The target is a thioesterase-like family protein from Pseudomonadota.

Target sequence: MKNLFPYVGKPVVVTEEMCDFNGHMNVNFIKEVFEQGWEFTNQEFGFNDEYLESGFSSFTLEDNYRFKKEFLLGDQVFPAFRLYNVNEKLFHMIGALFDKDGIISAMYETVEGHIDMNQRKIAPMDSERLAKVLAIKKEHDLTGPVPYDIRLKIKDL

Starting minibinder sequence: GRSPQVERAFDAFQRLLALLQEVKAADNLLDPEFRQALLERLRAIQRAMGLTEAQIERLTRGNRRARTEEEIREFFAPNFRANAGWLRRNFFS

Backbone model:
Amino acid sequence: MKNLFPYVGKPVVVTEEMCDFNGHMNVNFIKEVFEQGWEFTNQEFGFNDEYLESGFSSFTLEDNYRFKKEFLLGDQVFPAFRLYNVNEKLFHMIGALFDKDGIISAMYETVEGHIDMNQRKIAPMDSERLAKVLAIKKEHDLTGPVPYDIRLKIKDL
Amino acid sequence: GRSPQVERAFDAFQRLLALLQEVKAADNLLDPEFRQALLERLRAIQRAMGLTEAQIERLTRGNRRARTEEEIREFFAPNFRANAGWLRRNFFS
């Protein structure tokens, strides 16, 4: 199941600070673990500091979180991510948090817009960058079918 | 037509980027007064973004451990990415 999410994040151990009064990992900290998905875009799409300095970025337009099973104090949380879909202006990334037994305990989706920071609007990626992102999508598609229902969609522009 | 919140987010992002560029170009990062001025600029941007003092402390506490120019630069780069990430995720919320 984990192989269906090729970008493997850094595991997190649930600390007392992360828990509510019931000993369950607080939803805000679960969402914070999913923020590792932005390191995927930075590293793999080339949205590095140089690209940001050149005046381009990506912004979250829509996201979705589903929480299937709680994490408790001392549990290990295993995040992983996959590029689900992309077009010239948008990319749709998905993620999962796995427990120690490899069961999906939480699910994440984001639709990101490619942004021209000077014009302050969504703009198409250049052809070289789009080709790189499409190659990643093709590679991720080879891992197999997504193991949960996809709730968000990318619209044609 | 963009909301004032969206405009403030773009403005904050541009201020973060300008700060990162200044850190990269600086040849006086070991000067305590210059370093403190950079940190105060970062905190001012974070407050303008709407971060709480607790969030700001968490994101900036590593500055106290940096000793070399390289370590100081490596404090600001991850801090830039964390703050930019927060803006990008909360941009339309």
């Amino acid at each position: 199941m984990k192989n269906l999410f090729p970008y493997v994040g850094k595991p997190v151990v649930v600390t007392e600070e992360m828990c509510d009064f019931n000993g369950h990992m607080n939803v805000n900290f679960i969402k914070e673990v999913f923020e590792q998905g932005w390191e995927f875009t930075n590293q793999e799409f080339g949205f590095n500091d140089e690209y940001l300095e050149s005046g381009f970025s990506s912004f979250t337009l829509e996201d979705n979180y589903r929480f299937k099973k709680e994490f408790l104090l001392g549990d290990q949380v295993f995040p992983a991510f996959r590029l689900y879909n992309v077009n010239e202006k948008l990319f749709h990334m998905i993620g999962a948090l796995f427990d120690k037994d490899g069961i999906i305990s939480a699910m994440y989706e984001t639709v990101e817009g490619h942004i021209d920071m000077n014009q302050r609007k969504i703009a198409p990626m250049d052809s070289e960058r789009l080709a790189k992102v499409l190659a990643i999508k093709k590679e991720h598609d080879l891992t197999g079918p997504v193991p949960y229902d996809i709730r968000l969609k990318i619209k044609d522009l | 037509g963009r909301s004032p919140q969206v405009e403030r987010a773009f403005d904050a992002f541009q201020r973060l980027l300008a700060l990162l560029q200044e850190v990269k170009a600086a040849d006086n990062l070991l000067d305590p007064e210059f370093r403190q001025a950079l940190l105060e600029r970062l905190r001012a941007i974070q407050r303008a973004m709407g971060l709480t003092e607790a969030q700001i402390e968490r994101l900036t506490r590593g500055n106290r451990r940096a000793r070399t120019e390289e370590e100081i630069r490596e404090f600001f780069a991850p801090n830039f990415r964390a703050n930019a990430g927060w803006l990008r995720r909360n941009f339309f919320s």

Every structure and binding change described here was predicted by a computational model, not measured.

## Design 1: F10->M

Per the model, F10->M lowered binding relative to the starting design, which stayed the running best. On the binder's first helix, F10 had nestled against target residues F59, I115, M117 and R120. With methionine, the binder could not be placed reliably, suggesting that a flexible chain was a poor substitute for the flat ring.

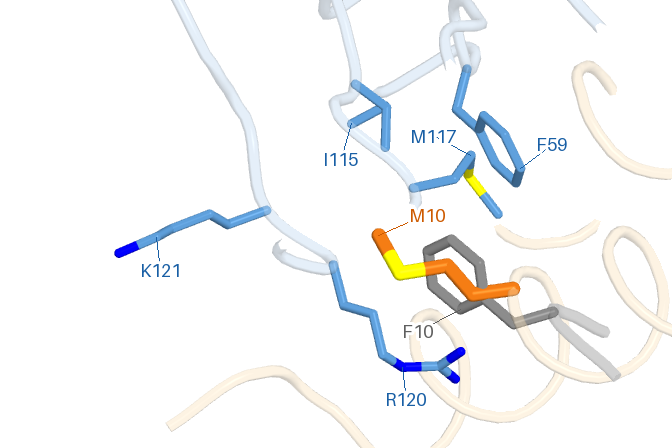
F10->M, with the old side chain in gray, the new one in orange, and target residues F59, I115, M117, R120 and K121 in blue. Here and below, any dashes link polar atoms that lie close in one sampled model; the text follows the consensus of the predictions, so the two can differ.

## Design 2: Q21->N + R88->H

In silico, Q21->N + R88->H reduced affinity and left the binding geometry uncertain. Binder Q21 had only grazed target E53, whereas R88, on the fourth helix, had lain against target W38 and F59 and hydrogen-bonded to S57, S58 and T60. Losing arginine's reach seemed the likelier cause, though neither substitution was tested alone.

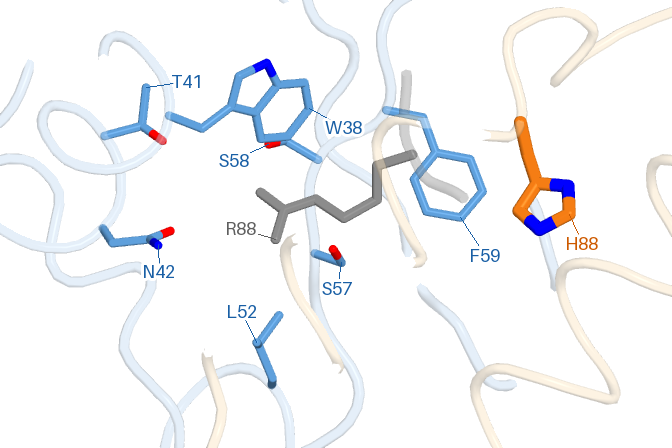
R88->H laid onto the earlier design's pose, near target W38, S57, S58 and F59.

## Design 3: F13->D + R88->H

Taken as a whole, the F13->D + R88->H variant was predicted to bind less tightly than the running best. No convincing complex emerged. Besides shortening binder residue 88, it put a carboxylate where the first helix's F13 had touched target L52 and M117. Burying charge among greasy side chains is usually costly, but either substitution could have been responsible.

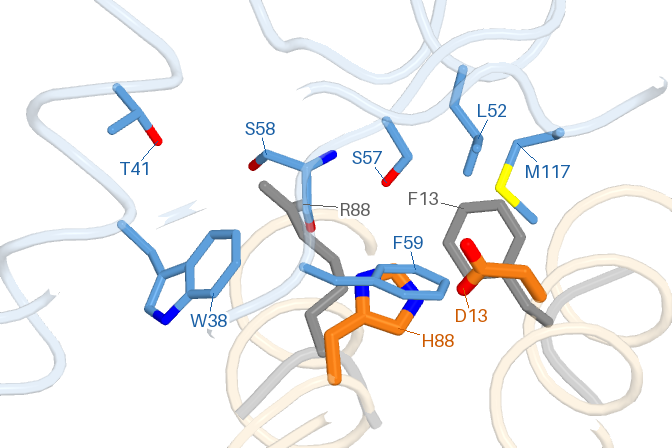
R88->H and F13->D, with target W38, L52, S58, F59 and M117.

## Design 4: F10->L + L20->Y

The predicted effect of F10->L + L20->Y was weaker binding, with no dependable pose. The binder gave up its ring beside target F59 and I115 and gained a bulky one at position 20, which had only skimmed target E53. The two effects could not be separated.

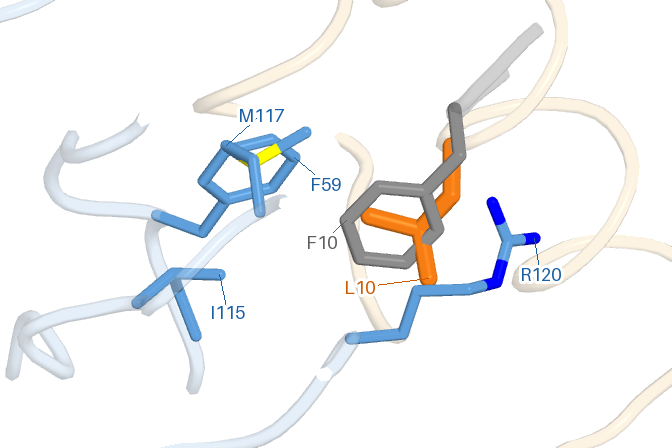
F10->L, with target F59, I115, M117 and R120.

## Design 5: F13->Y

As I read the prediction, F13->Y was roughly a non-event for binding, and it was not kept. The tyrosine left target L52, stayed against M117, reached F59 and hydrogen-bonded to S57. Meanwhile, binder R88 lost its own bond to target S57, and binder R81 lost a salt bridge to target D49. Gains and losses may have cancelled.

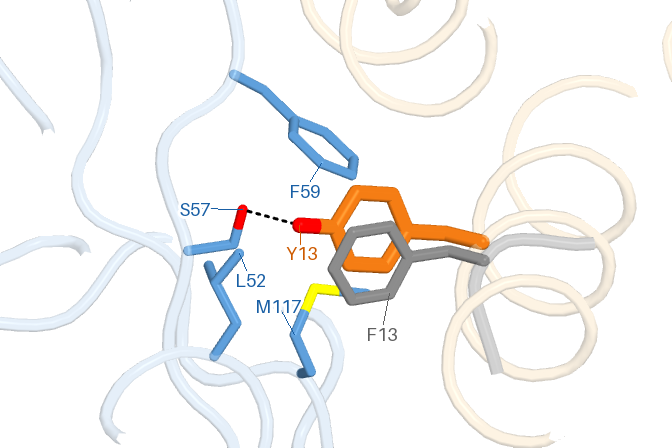
F13->Y among target L52, S57, F59 and M117.

## Design 6: F10->L

After F10->L alone, modelled binding fell below the running best, and the binder's placement became unclear. Leucine is hydrophobic but smaller than phenylalanine, so it probably covered less of the target patch around I115 and M117.

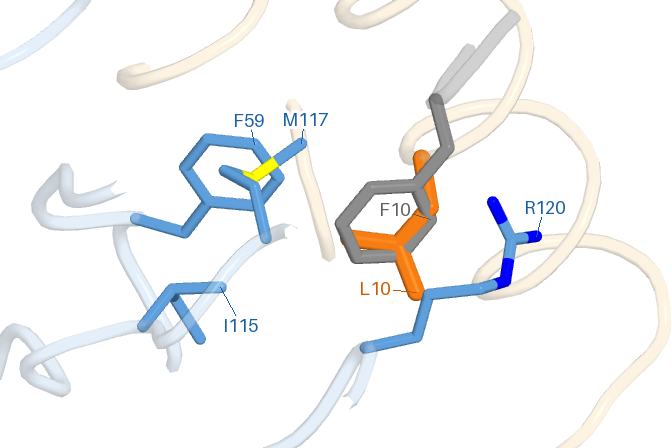
F10->L beside target F59, I115, M117 and R120.

## Design 7: Q14->I

In silico, Q14->I lowered affinity sharply. Q14, on the binder's first helix, had hydrogen-bonded to target R120, which isoleucine's side chain cannot do. That loss may have mattered, although there was no trustworthy structure to check.

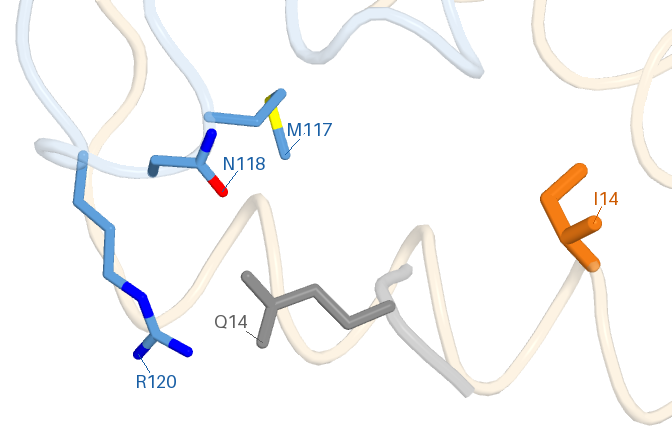
Q14->I laid onto the earlier design's pose, near target M117, N118 and R120.

## Design 8: P78->A + F92->Y

The P78->A + F92->Y variant was predicted to bind more tightly, and it became the running best. Binder position 78 made no steady target contact before or after, while Y92, in the terminal loop, preserved the contact with target L61. Binder R88 traded its hydrogen bond to target S57 for one to T41 and settled against S58. Removing proline may have steadied the fourth helix, but neither substitution could claim the credit alone.

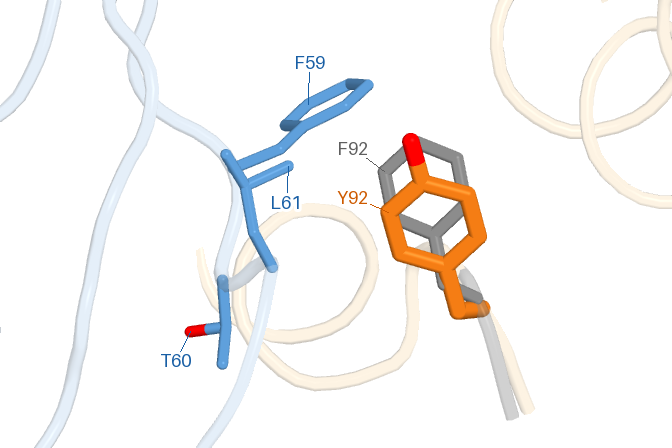
F92->Y, with target F59, T60 and L61.

## Design 9: D11->P

For D11->P, the prediction was much weaker binding, without a credible pose. Binder D11 had formed a salt bridge with target R120. Proline removed that charge and, lacking a backbone amide hydrogen, probably disrupted the first helix too.

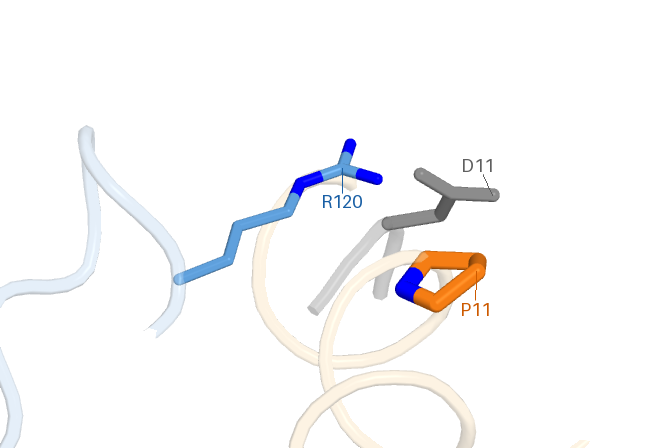
D11->P beside target R120.

## Design 10: E7->W + F13->R

The way I saw it, E7->W + F13->R was a large predicted loss. Binder E7 had paired with target R120, and binder F13 had rested on target M117. The new contacts were unresolved, but removing a salt bridge and charging a hydrophobic contact were both plausible costs.

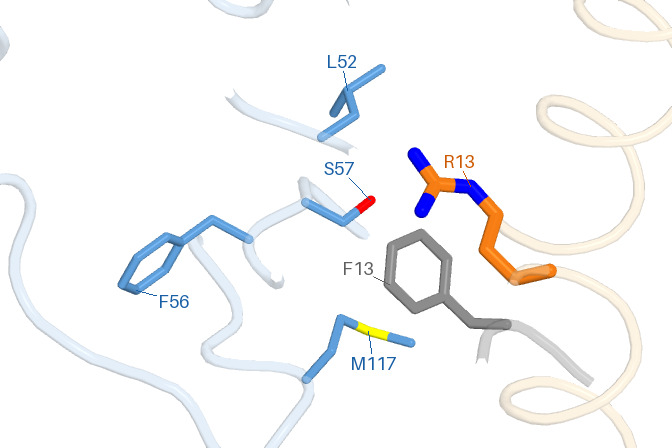
F13->R, with target L52, F56, S57 and M117.

## Design 11: F10->Q + Q14->E

Per the model, F10->Q + Q14->E sent binding steeply downward and gave no reliable complex. Glutamate might in principle have paired with target R120, the partner of binder Q14. Any such benefit did not rescue a design that also replaced the binder's well-packed F10 ring with a polar amide.

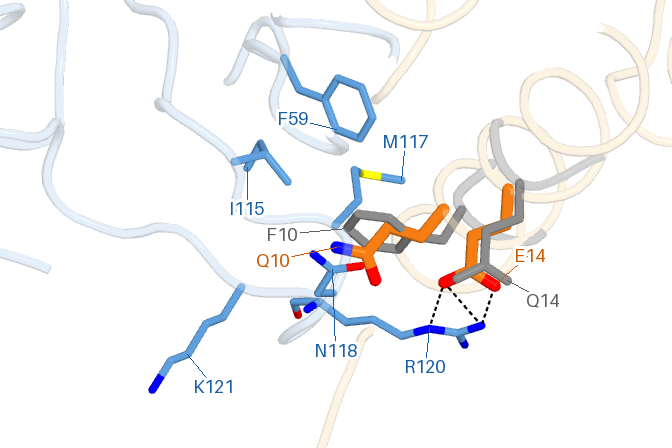
F10->Q and Q14->E near target F59, I115, M117 and R120.

## Design 12: L17->K + R58->L

Computed affinity after L17->K + R58->L was lower. Binder L17 had leaned on target E53, whereas lysine merely brushed E53, S54, G55 and N118. On the binder's third helix, L58 could not keep arginine's salt bridge to target E32. Binder Q14 also lost its bond to target R120, so the cost may have been spread across several sites.

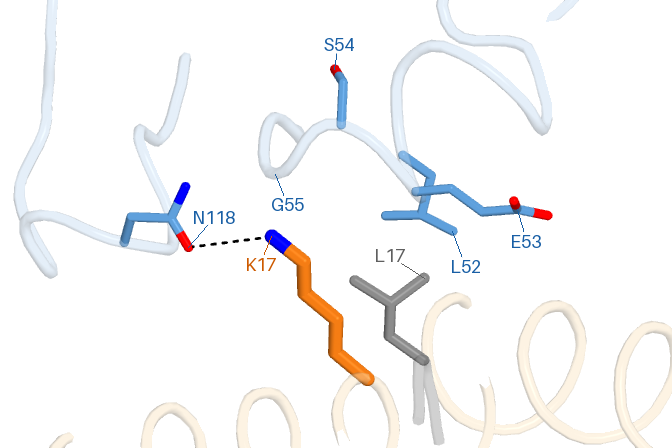
L17->K, with target L52, E53, S54, G55 and N118.

## Design 13: F10->L + G85->R + F91->G

Taken together, F10->L + G85->R + F91->G gave far tighter predicted binding, and all three entered the running best. On the binder's fourth helix, G85 had scarcely reached target W38. Arginine there hydrogen-bonded to target N42, formed a salt bridge with D49 and lay against L52.

Binder L10 lost touch with target M117, and binder G91 gave up target F59, while binder F13 gained contacts with target G55, F56 and F59. The arginine was a tempting explanation, but removing the ring at binder position 91 might also have let the interface resettle.

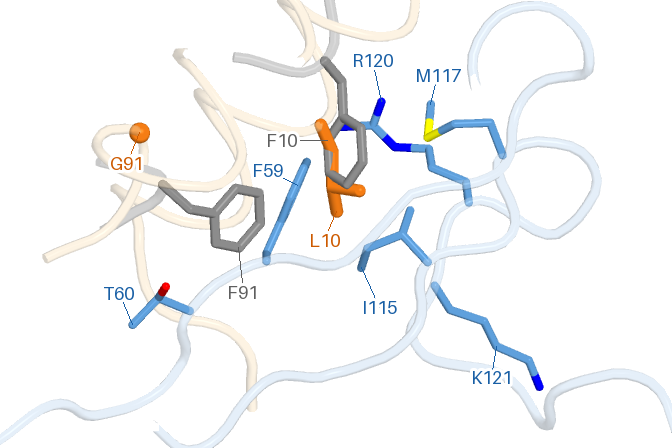
F10->L and F91->G near target F59, T60, I115, M117 and R120.

## Design 14: A9->F + Q14->Y

The predicted effect of A9->F + Q14->Y was far weaker binding. Binder A9 had sat against target F59, while binder Q14 had touched target M117 and bonded to R120. Two large rings may have crowded this face of the first helix, though the pose was too uncertain to tell.

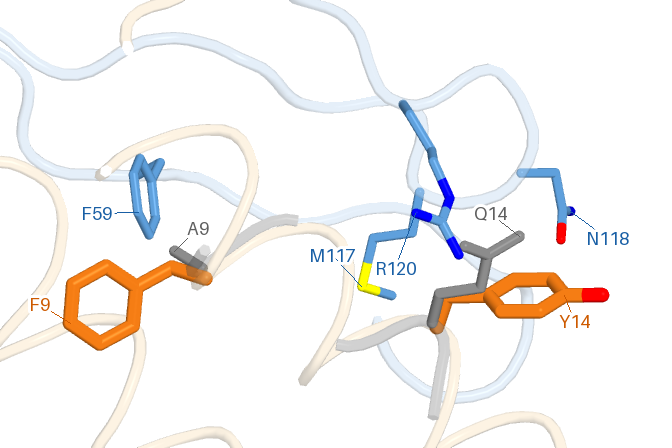
Q14->Y and A9->F, with target F59, M117, N118 and R120.

## Design 15: L10->F + L17->R + Y92->G

I read L10->F + L17->R + Y92->G as a loss for modelled binding. Binder F10 regained target M117. Binder R17 exchanged leucine's contacts with target G55 and M117 for hydrogen bonds to N118 and the E53 backbone. Binder G92 hardly met target F59 and T60, where tyrosine had rested. The lost packing may have outweighed the new bonds.

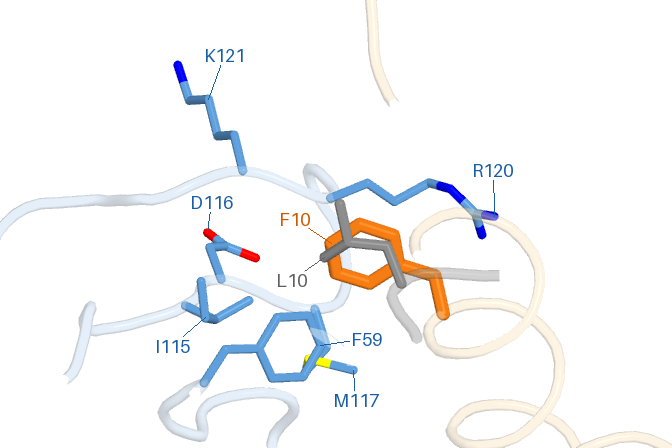
L10->F among target F59, I115, M117 and R120.

## Design 16: A9->L + L17->D + F80->K

After A9->L + L17->D + F80->K, modelled binding dropped far below the running best, with no well-defined complex. Leucine added bulk beside target F59. The other substitutions put charges at binder position 17, which had touched target G55 and M117, and position 80, which had covered target L52 and E53. Any of these could have hurt.

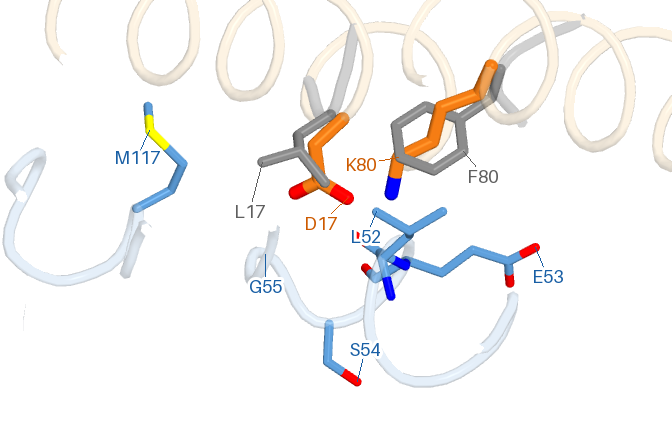
L17->D and F80->K laid onto the earlier design's pose, near target L52, E53, G55 and M117.

## Design 17: L10->F

In silico, L10->F raised affinity, and it joined the running best. The ring regained target M117 and kept I115 and R120, though it no longer met F59. Binder R2 and E7 added contacts with target R120, while binder F13 lost some of its packing.

This agreed with design 6. It also implied that design 13 had gained through G85->R, F91->G or both, and that design 15 had suffered from L17->R, Y92->G or both.

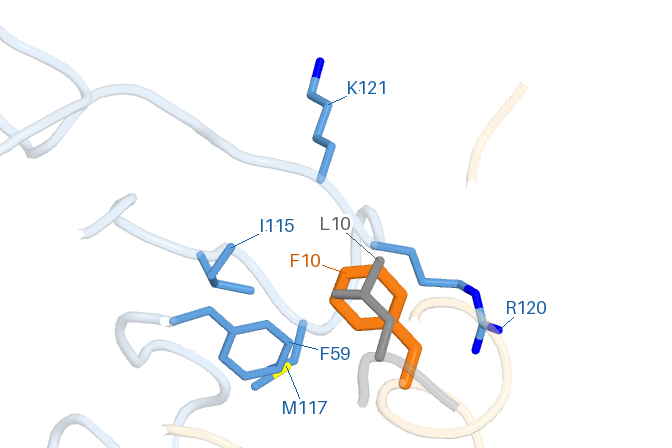
L10->F, with target F59, I115, M117, R120 and K121.

## Design 18: F13->Y

Taken alone, the F13->Y variant was predicted to bind far less tightly than the running best. The tyrosine kept target M117 but lost L52 and G55, while binder F10 picked up target F59. The hydrogen bond to target S57 from design 5 did not appear, which may explain why a once-neutral substitution was costly in this background.

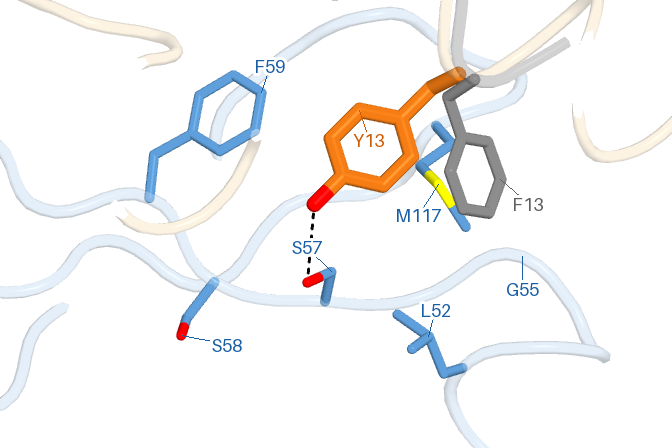
F13->Y near target L52, G55, S57, F59 and M117.

## The final design and what the target wants

Design 17 was the overall best, with far better predicted binding than the start. It carried P78->A + G85->R + F91->G + F92->Y.

Final sequence: GRSPQVERAFDAFQRLLALLQEVKAADNLLDPEFRQALLERLRAIQRAMGLTEAQIERLTRGNRRARTEEEIREFFAANFRANARWLRRNGYS

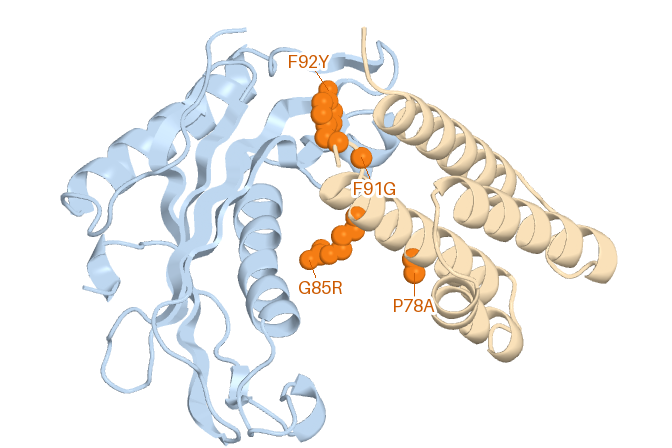
The whole final complex, with the target in pale blue, the binder in pale orange and side chains that differ from the start as orange spheres.

On the binder's first helix, the predictions favored phenylalanine at position 10, against target I115, M117 and R120, and at position 13, against target L52, G55 and M117. Charged binder residues flanked these rings: E7 and D11 paired with target R120, and K24 with target E53. The predictions also favored keeping the binder's Q14, although it made no steady contact in the final complex. A small A9 and a hydrophobic L17 looked preferable too, but were only changed alongside other residues.

On the fourth helix, the favored binder placed the F80 ring over target L52 and E53, and long arginines at 85, 88 and 89 around target W38. Binder R88 also bonded to target T41, N42, S58, T60 and E112, and binder R89 paired with target E35. The terminal loop combined glycine at 91 with an aromatic Y92 against target F59, L61 and I122.

The predictions argued against smaller or polar replacements for binder F10, proline within the first helix, and new charges at hydrophobic contacts, although that last lesson came from combined substitutions. Even tyrosine at binder position 13 was neutral at best.